A lone tryptophan, set in a helix, is the most distinctive residue of this site on the Bacteriocin-protection (YdeI or OmpD-Associated) protein from Plantibacter. Alanines, leucines and charged side chains surround it, and the binder is a nanobody. All structures here are computed, and calculation rather than experiment decides whether a substitution strengthens, weakens or maintains binding.

Target: MGRHADVGAAPLSATGTVVRLRPDLEEAIDDAGRLSFFRGLPNSAQRELAMWVERSDDAHRDARIEAVIELLAQRAVELRTAAPARTAGGQRR

Starting nanobody: QLQLVESGGGLVQAGGSMRLSCAASRNIDLPTWGWHRQAPGKQRELVAKILLSFPSYADSVKGRFTISRDNTKNTVYLQMNSLKVEDTAVYYCAAYDQDLNESYWGQGTQVTVSS

Predicted complex (target, then binder):
Amino acid sequence: MGRHADVGAAPLSATGTVVRLRPDLEEAIDDAGRLSFFRGLPNSAQRELAMWVERSDDAHRDARIEAVIELLAQRAVELRTAAPARTAGGQRR
Amino acid sequence: QLQLVESGGGLVQAGGSMRLSCAASRNIDLPTWGWHRQAPGKQRELVAKILLSFPSYADSVKGRFTISRDNTKNTVYLQMNSLKVEDTAVYYCAAYDQDLNESYWGQGTQVTVSS
Repeated sequence: MGRHADVGAAPLSATGTVVRLRPDLEEAIDDAGRLSFFRGLPNSAQRELAMWVERSDDAHRDARIEAVIELLAQRAVELRTAAPARTAGGQRR
Repeated sequence: QLQLVESGGGLVQAGGSMRLSCAASRNIDLPTWGWHRQAPGKQRELVAKILLSFPSYADSVKGRFTISRDNTKNTVYLQMNSLKVEDTAVYYCAAYDQDLNESYWGQGTQVTVSS
């Protein structure tokens, strides 16, 4: 009956690195079908995109959200069609 | 006003490489930069774009062209490898401000790929 995972409590600091998104940005990414792709980016990339959106005023926020979604869509297509990126030095972004 | 100056174009043989540069006249940190090209008799087309640190490419140049930016120099580059005759065009640097929905363009640099 050992469903309680005493051993599995260790990743507390790792969970503290999750990039927080305000609901409108997160929902827009998810509605575009890109949330899993976004969360697969390095945390620094997630943070750079999120912070760029958050630095806009309300009047310009939607334009920045749309630019992020367009970027995510293009990069997802590129990764599906760009085999060389997988072998170019073994780096992850 | 912001001015963009392209350099690095010229004549190159097919299969060769060439690097274009685009320097901004002011130290202005716009988020989006791109390279477009216009071949004779054709419409101008987007070749590569970089938003912050994130590039994207037209299908026709993927794997051959690389856009990059040097934030310390307000300069954007286009590295073109494995050049083909159909890459012959005037190449234009552009910067884009999403907030204002404004674009800024250079005067272009000719790239000619000979067979």

Numbering runs sequentially along each chain, with no antibody scheme. Each step makes one nanobody substitution in the incumbent, the best design so far.

## Step 1: p.Gln98Val

Gln98, in the CDR3 loop, rests against target Trp52 and Ala67. Valine is predicted to boost binding, and this variant becomes the incumbent. Val98 keeps both contacts and adds target Ala63 and Arg64, suggesting that a compact, branched side chain nestles better against the helices.

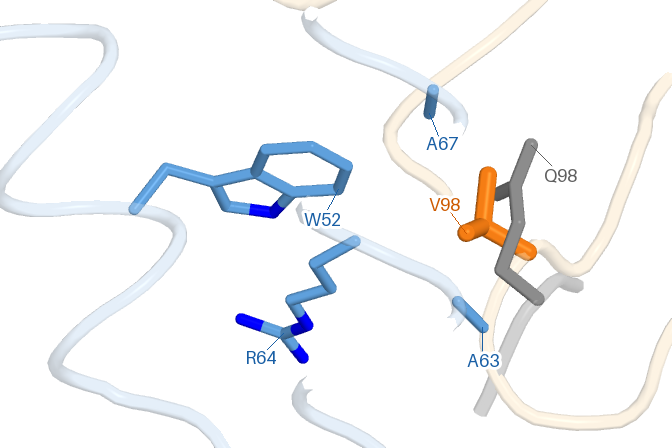
Close-up of p.Gln98Val, with the old side chain gray, the new one orange, and target Trp52, Ala63, Arg64 and Ala67 blue. Throughout, dashed lines are the polar contacts of just the one model drawn; the text goes by what most predictions agree on, which may be fewer bonds.

## Step 2: p.Val98Phe

Val98 now sits among target Trp52, Ala63, Arg64 and Ala67. With phenylalanine, predicted affinity is lower, so valine stays. The ring misses Arg64, the nanobody shifts, and binder Tyr57 loses its backbone hydrogen bond to target Glu78. Phenylalanine is probably too bulky here.

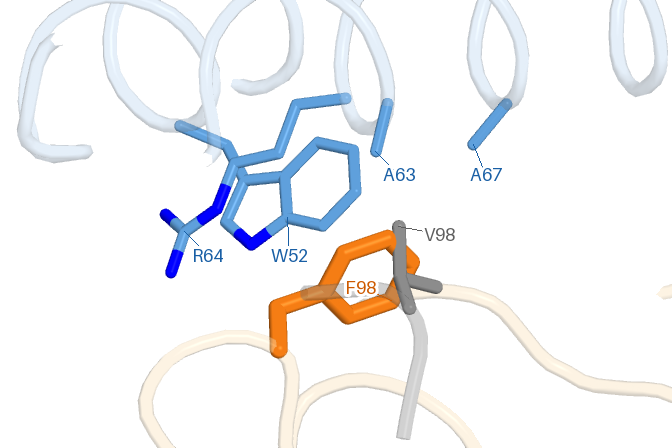
The p.Val98Phe substitution beside target Trp52, Ala63, Arg64 and Ala67.

## Step 3: p.Tyr96Phe

Tyr96, in CDR3, has no lasting contact with the target. Removing its hydroxyl leaves predicted affinity about the same, and the incumbent stands. Phe96 finds no regular partner either, which likely explains the indifference.

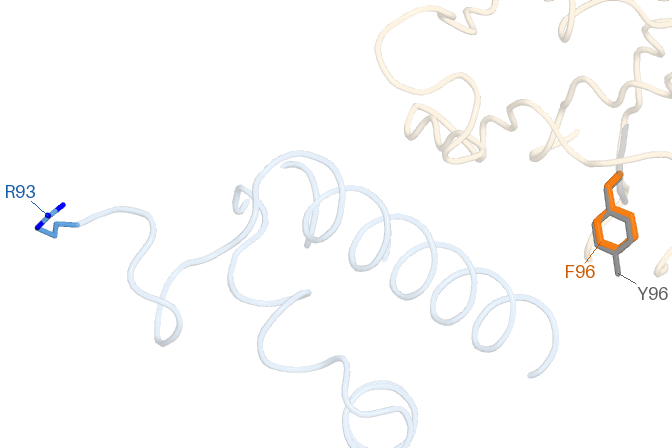
A view of p.Tyr96Phe with target Arg93.

## Step 4: p.Asp99Tyr

Asp99, in CDR3, lies against target His60 and forms a salt bridge with Arg64. Tyrosine is predicted to diminish binding sharply and is not kept. The variant cannot be placed reliably on the target, plausibly because a neutral ring cannot replace the charge pair.

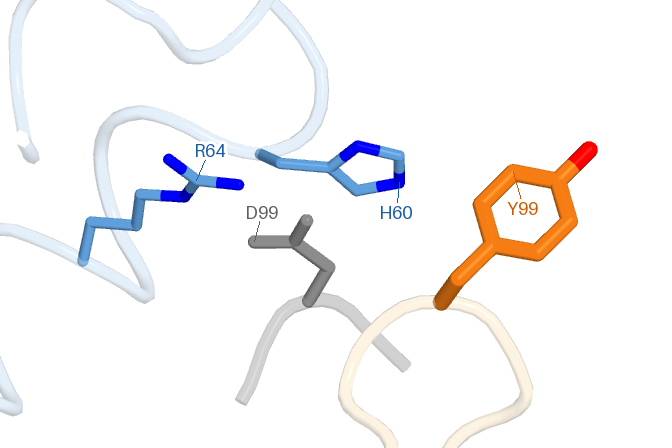
The p.Asp99Tyr variant laid onto the earlier design's pose, with target His60 and Arg64.

## Step 5: p.Asp99Leu

The same aspartate, partner to target His60 and Arg64, becomes leucine. Predicted affinity is lower, and Asp99 remains. Again the binding geometry is uncertain. Leucine branches much as aspartate does but lacks the carboxylate, so shape alone seems insufficient.

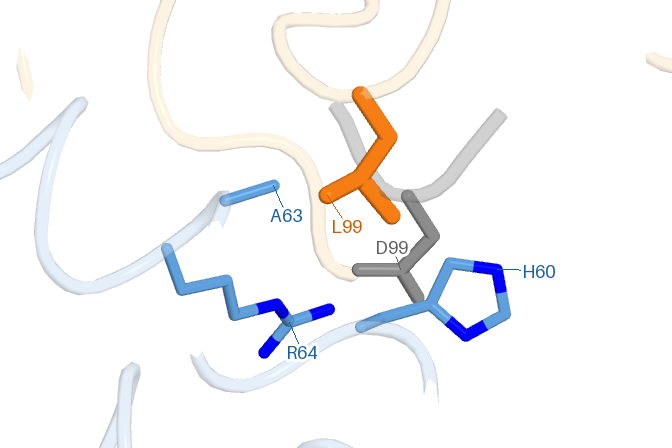
Target His60, Ala63 and Arg64 around p.Asp99Leu.

## Step 6: p.Pro55Glu

Pro55, in CDR2, makes a backbone hydrogen bond to target Arg75. Glutamate is predicted to preserve binding, and the incumbent keeps proline. The bond survives, presumably because it needs no particular side chain. A salt bridge from binder Lys49 to target Glu70 disappears at no evident net cost.

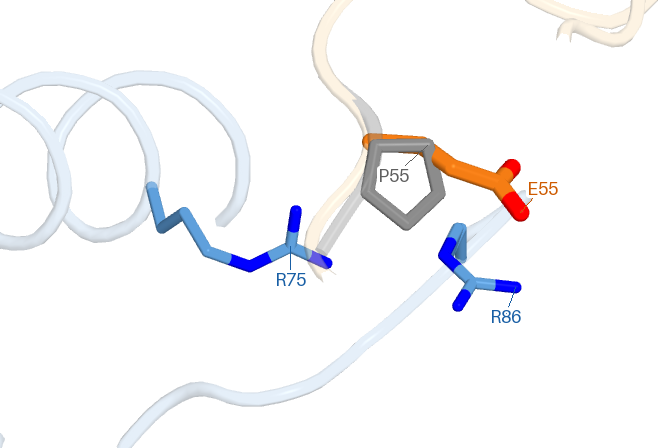
The p.Pro55Glu substitution with target Arg75 and Arg86.

## Step 7: p.Leu52Arg

The binder's Leu52, in CDR2, leans on target Glu48 and Trp52. Arginine is predicted to diminish binding and is set aside. It still touches the tryptophan and even forms a salt bridge with Glu48. That pairing may not repay the cost of desolvating a charge and ordering a long, flexible chain.

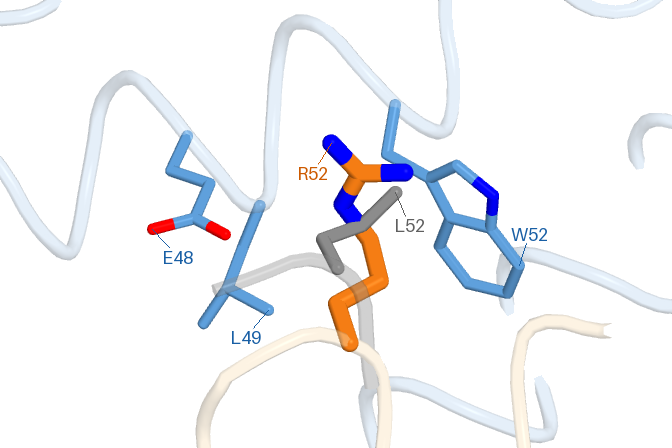
A view of p.Leu52Arg with target Glu48, Leu49 and Trp52.

## Step 8: p.Val98Met

Methionine replaces the valine that meets target Trp52, Ala63, Arg64 and Ala67. Predicted affinity is lower, leaving the incumbent in place. Like phenylalanine, Met98 loses Arg64, and the nanobody moves, trading contacts elsewhere. Hydrophobicity apparently needs to come in a short side chain here.

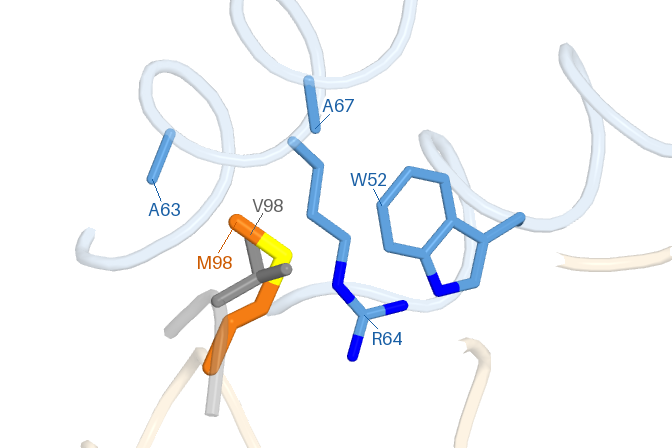
Target Trp52, Ala63, Arg64 and Ala67 around p.Val98Met.

## Step 9: p.Leu51Tyr

Leu51, in CDR2, covers a nonpolar patch of target Trp52, Ala67 and Leu71. With tyrosine, predicted affinity is essentially unchanged, so leucine stays. The nanobody repositions, and Tyr51 hydrogen-bonds to the Ala67 backbone, keeping Leu71 but leaving Trp52. Gains and losses, here and elsewhere, may cancel.

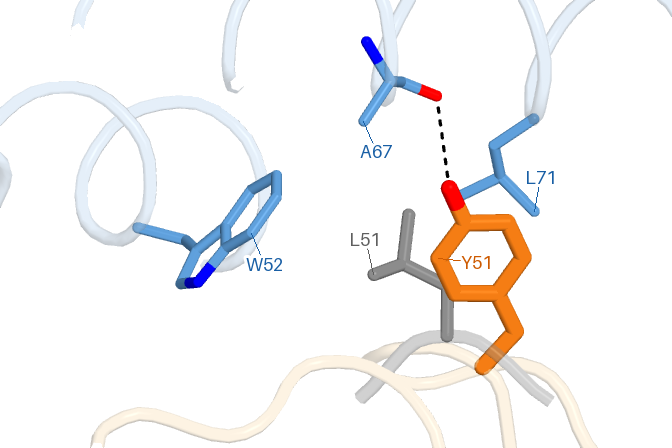
The p.Leu51Tyr substitution beside target Trp52, Ala67 and Leu71.

## Step 10: p.Leu51Ile

Leu51, still against target Trp52, Ala67 and Leu71, changes to its isomer. Binding is predicted to hold steady, and the incumbent is retained. Ile51 reaches only Leu71, but a new salt bridge between binder Asp29 and target Arg55 may help offset the lost contacts.

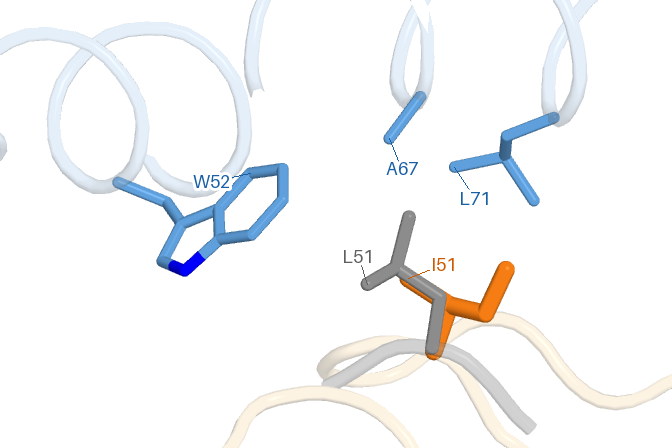
A view of p.Leu51Ile with target Trp52, Ala67 and Leu71.

## Step 11: p.Val98Trp

Tryptophan takes valine's place among target Trp52, Ala63, Arg64 and Ala67. Predicted affinity is much lower, and valine is kept. No dependable arrangement of the complex emerges. Taken with phenylalanine and methionine, this points to a size limit.

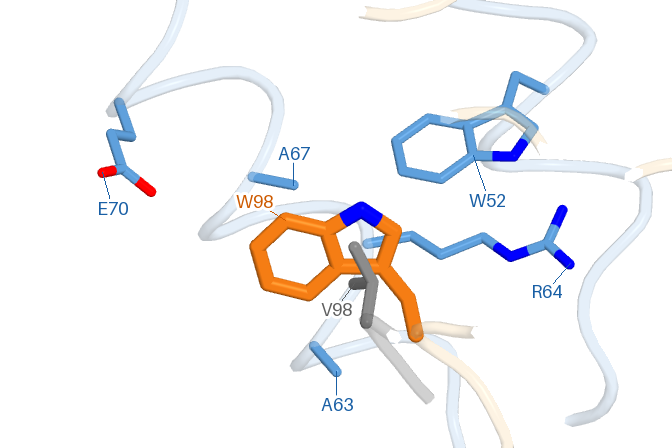
Target Trp52, Ala63, Arg64, Ala67 and Glu70 around p.Val98Trp.

## Step 12: p.Leu51Phe

Phenylalanine replaces the leucine lying over target Trp52, Ala67 and Leu71. It is predicted to boost binding greatly, giving a new incumbent. Phe51 keeps all of these partners, and binder Ser53 gains a backbone hydrogen bond to target Glu48, although contacts with target Glu70, Gln74 and Glu78 are lost. The ring probably fills the patch better than leucine or isoleucine, without the hydroxyl that may draw tyrosine away from Trp52.

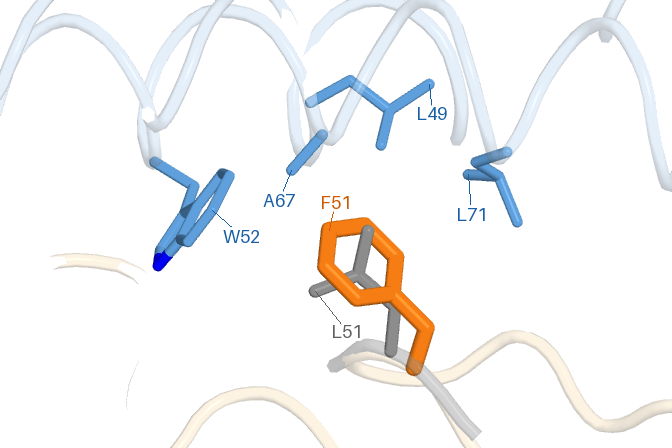
The p.Leu51Phe substitution beside target Leu49, Trp52, Ala67 and Leu71.

## Step 13: p.Asp99Asn

Asp99, touching target His60 and paired with Arg64, becomes its neutral amide. Predicted affinity is far lower, so aspartate stays. Asn99 keeps His60, but the salt bridge is gone and the nanobody shifts. Because size hardly changes, this is the clearest sign that the charge matters.

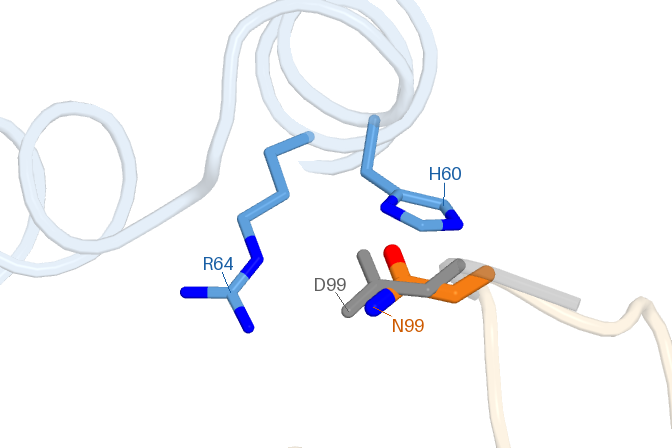
A view of p.Asp99Asn with target His60 and Arg64.

## Step 14: p.Leu52Met

Binder Leu52, against target Glu48 and Trp52, becomes methionine. The substitution is predicted to diminish binding and is dropped. Met52 keeps both neighbours and adds target Leu49 as the nanobody moves. As with arginine, a longer, more flexible chain seems to fit less well despite an added interaction.

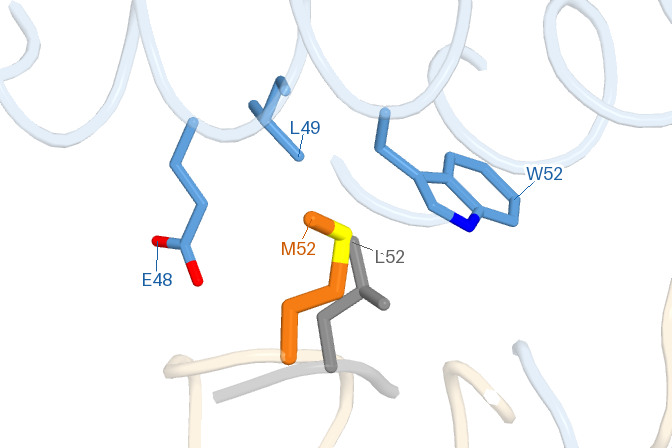
Target Glu48, Leu49 and Trp52 around p.Leu52Met.

## Step 15: p.Asp97Ser

Asp97, in CDR3, has no persistent partner on the target. With serine, predicted affinity is higher, and the variant becomes the incumbent. Ser97 has no such partner either, but Asp29 in CDR1 gains a hydrogen bond to target Trp52 and a salt bridge with Arg64. The effect looks indirect: removing one negative charge may let another approach.

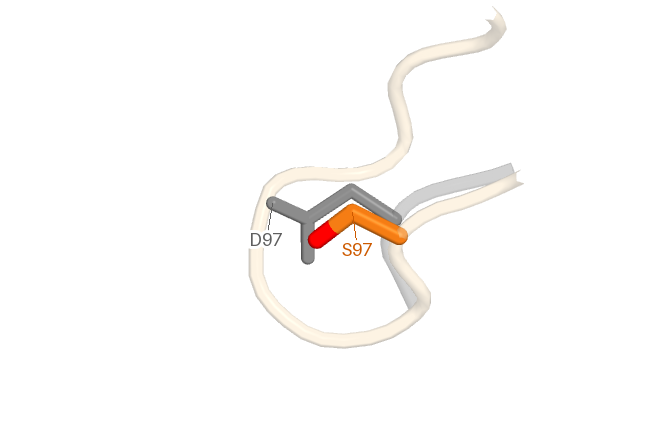
Close-up of p.Asp97Ser, with no target residue near enough to draw.

## Step 16: p.Val98Thr

Threonine replaces the valine contacting target Trp52, Ala63, Arg64 and Ala67. Predicted affinity is about equal, and the incumbent keeps valine. Thr98 lets go of Ala67 but holds the rest. Its valine-like shape suggests that size and branching count for more here than strict hydrophobicity.

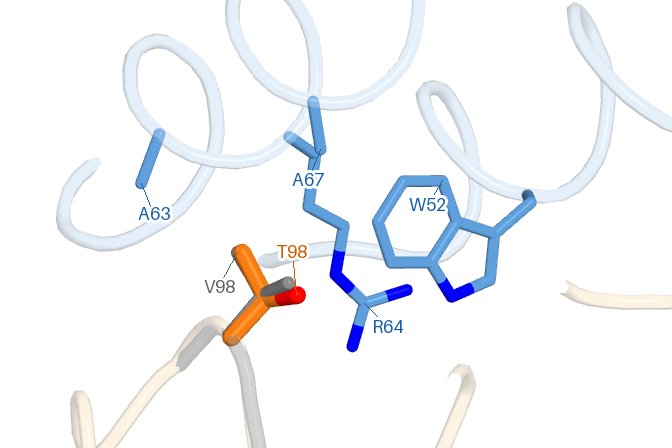
The p.Val98Thr substitution beside target Trp52, Ala63, Arg64 and Ala67.

## The resulting design

The best design of the series carries p.Leu51Phe, p.Asp97Ser and p.Gln98Val, and its predicted affinity is far higher than that of the starting nanobody. Its interface is modelled with confidence.

Final nanobody: QLQLVESGGGLVQAGGSMRLSCAASRNIDLPTWGWHRQAPGKQRELVAKIFLSFPSYADSVKGRFTISRDNTKNTVYLQMNSLKVEDTAVYYCAAYSVDLNESYWGQGTQVTVSS

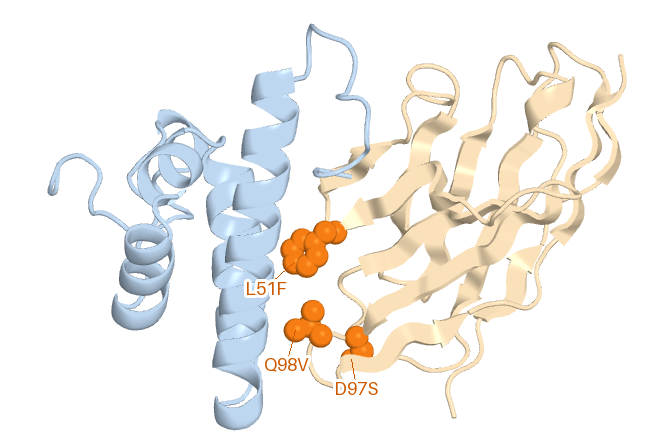
The whole final complex, target pale blue and binder pale orange, with side chains that differ from the start as orange spheres.

## What this target wants

The predictions favor surrounding target Trp52 with nonpolar side chains, here binder Pro31, Phe51, Leu52 and Val98. Among those tried, phenylalanine does best at binder position 51, leucine at 52, and a small, branched valine or threonine at 98. Binder Phe54 extends the packing to target Ala45, Leu49 and Leu71, though no substitution tests it.

Among polar residues, the predictions favor a negative charge at binder position 99, facing target Arg64, and serine over aspartate at 97, perhaps so that binder Asp29 can reach the same arginine. They argue against neutralizing position 99, placing long or bulky side chains at 98, or exchanging the binder's Leu52 for a longer, flexible residue.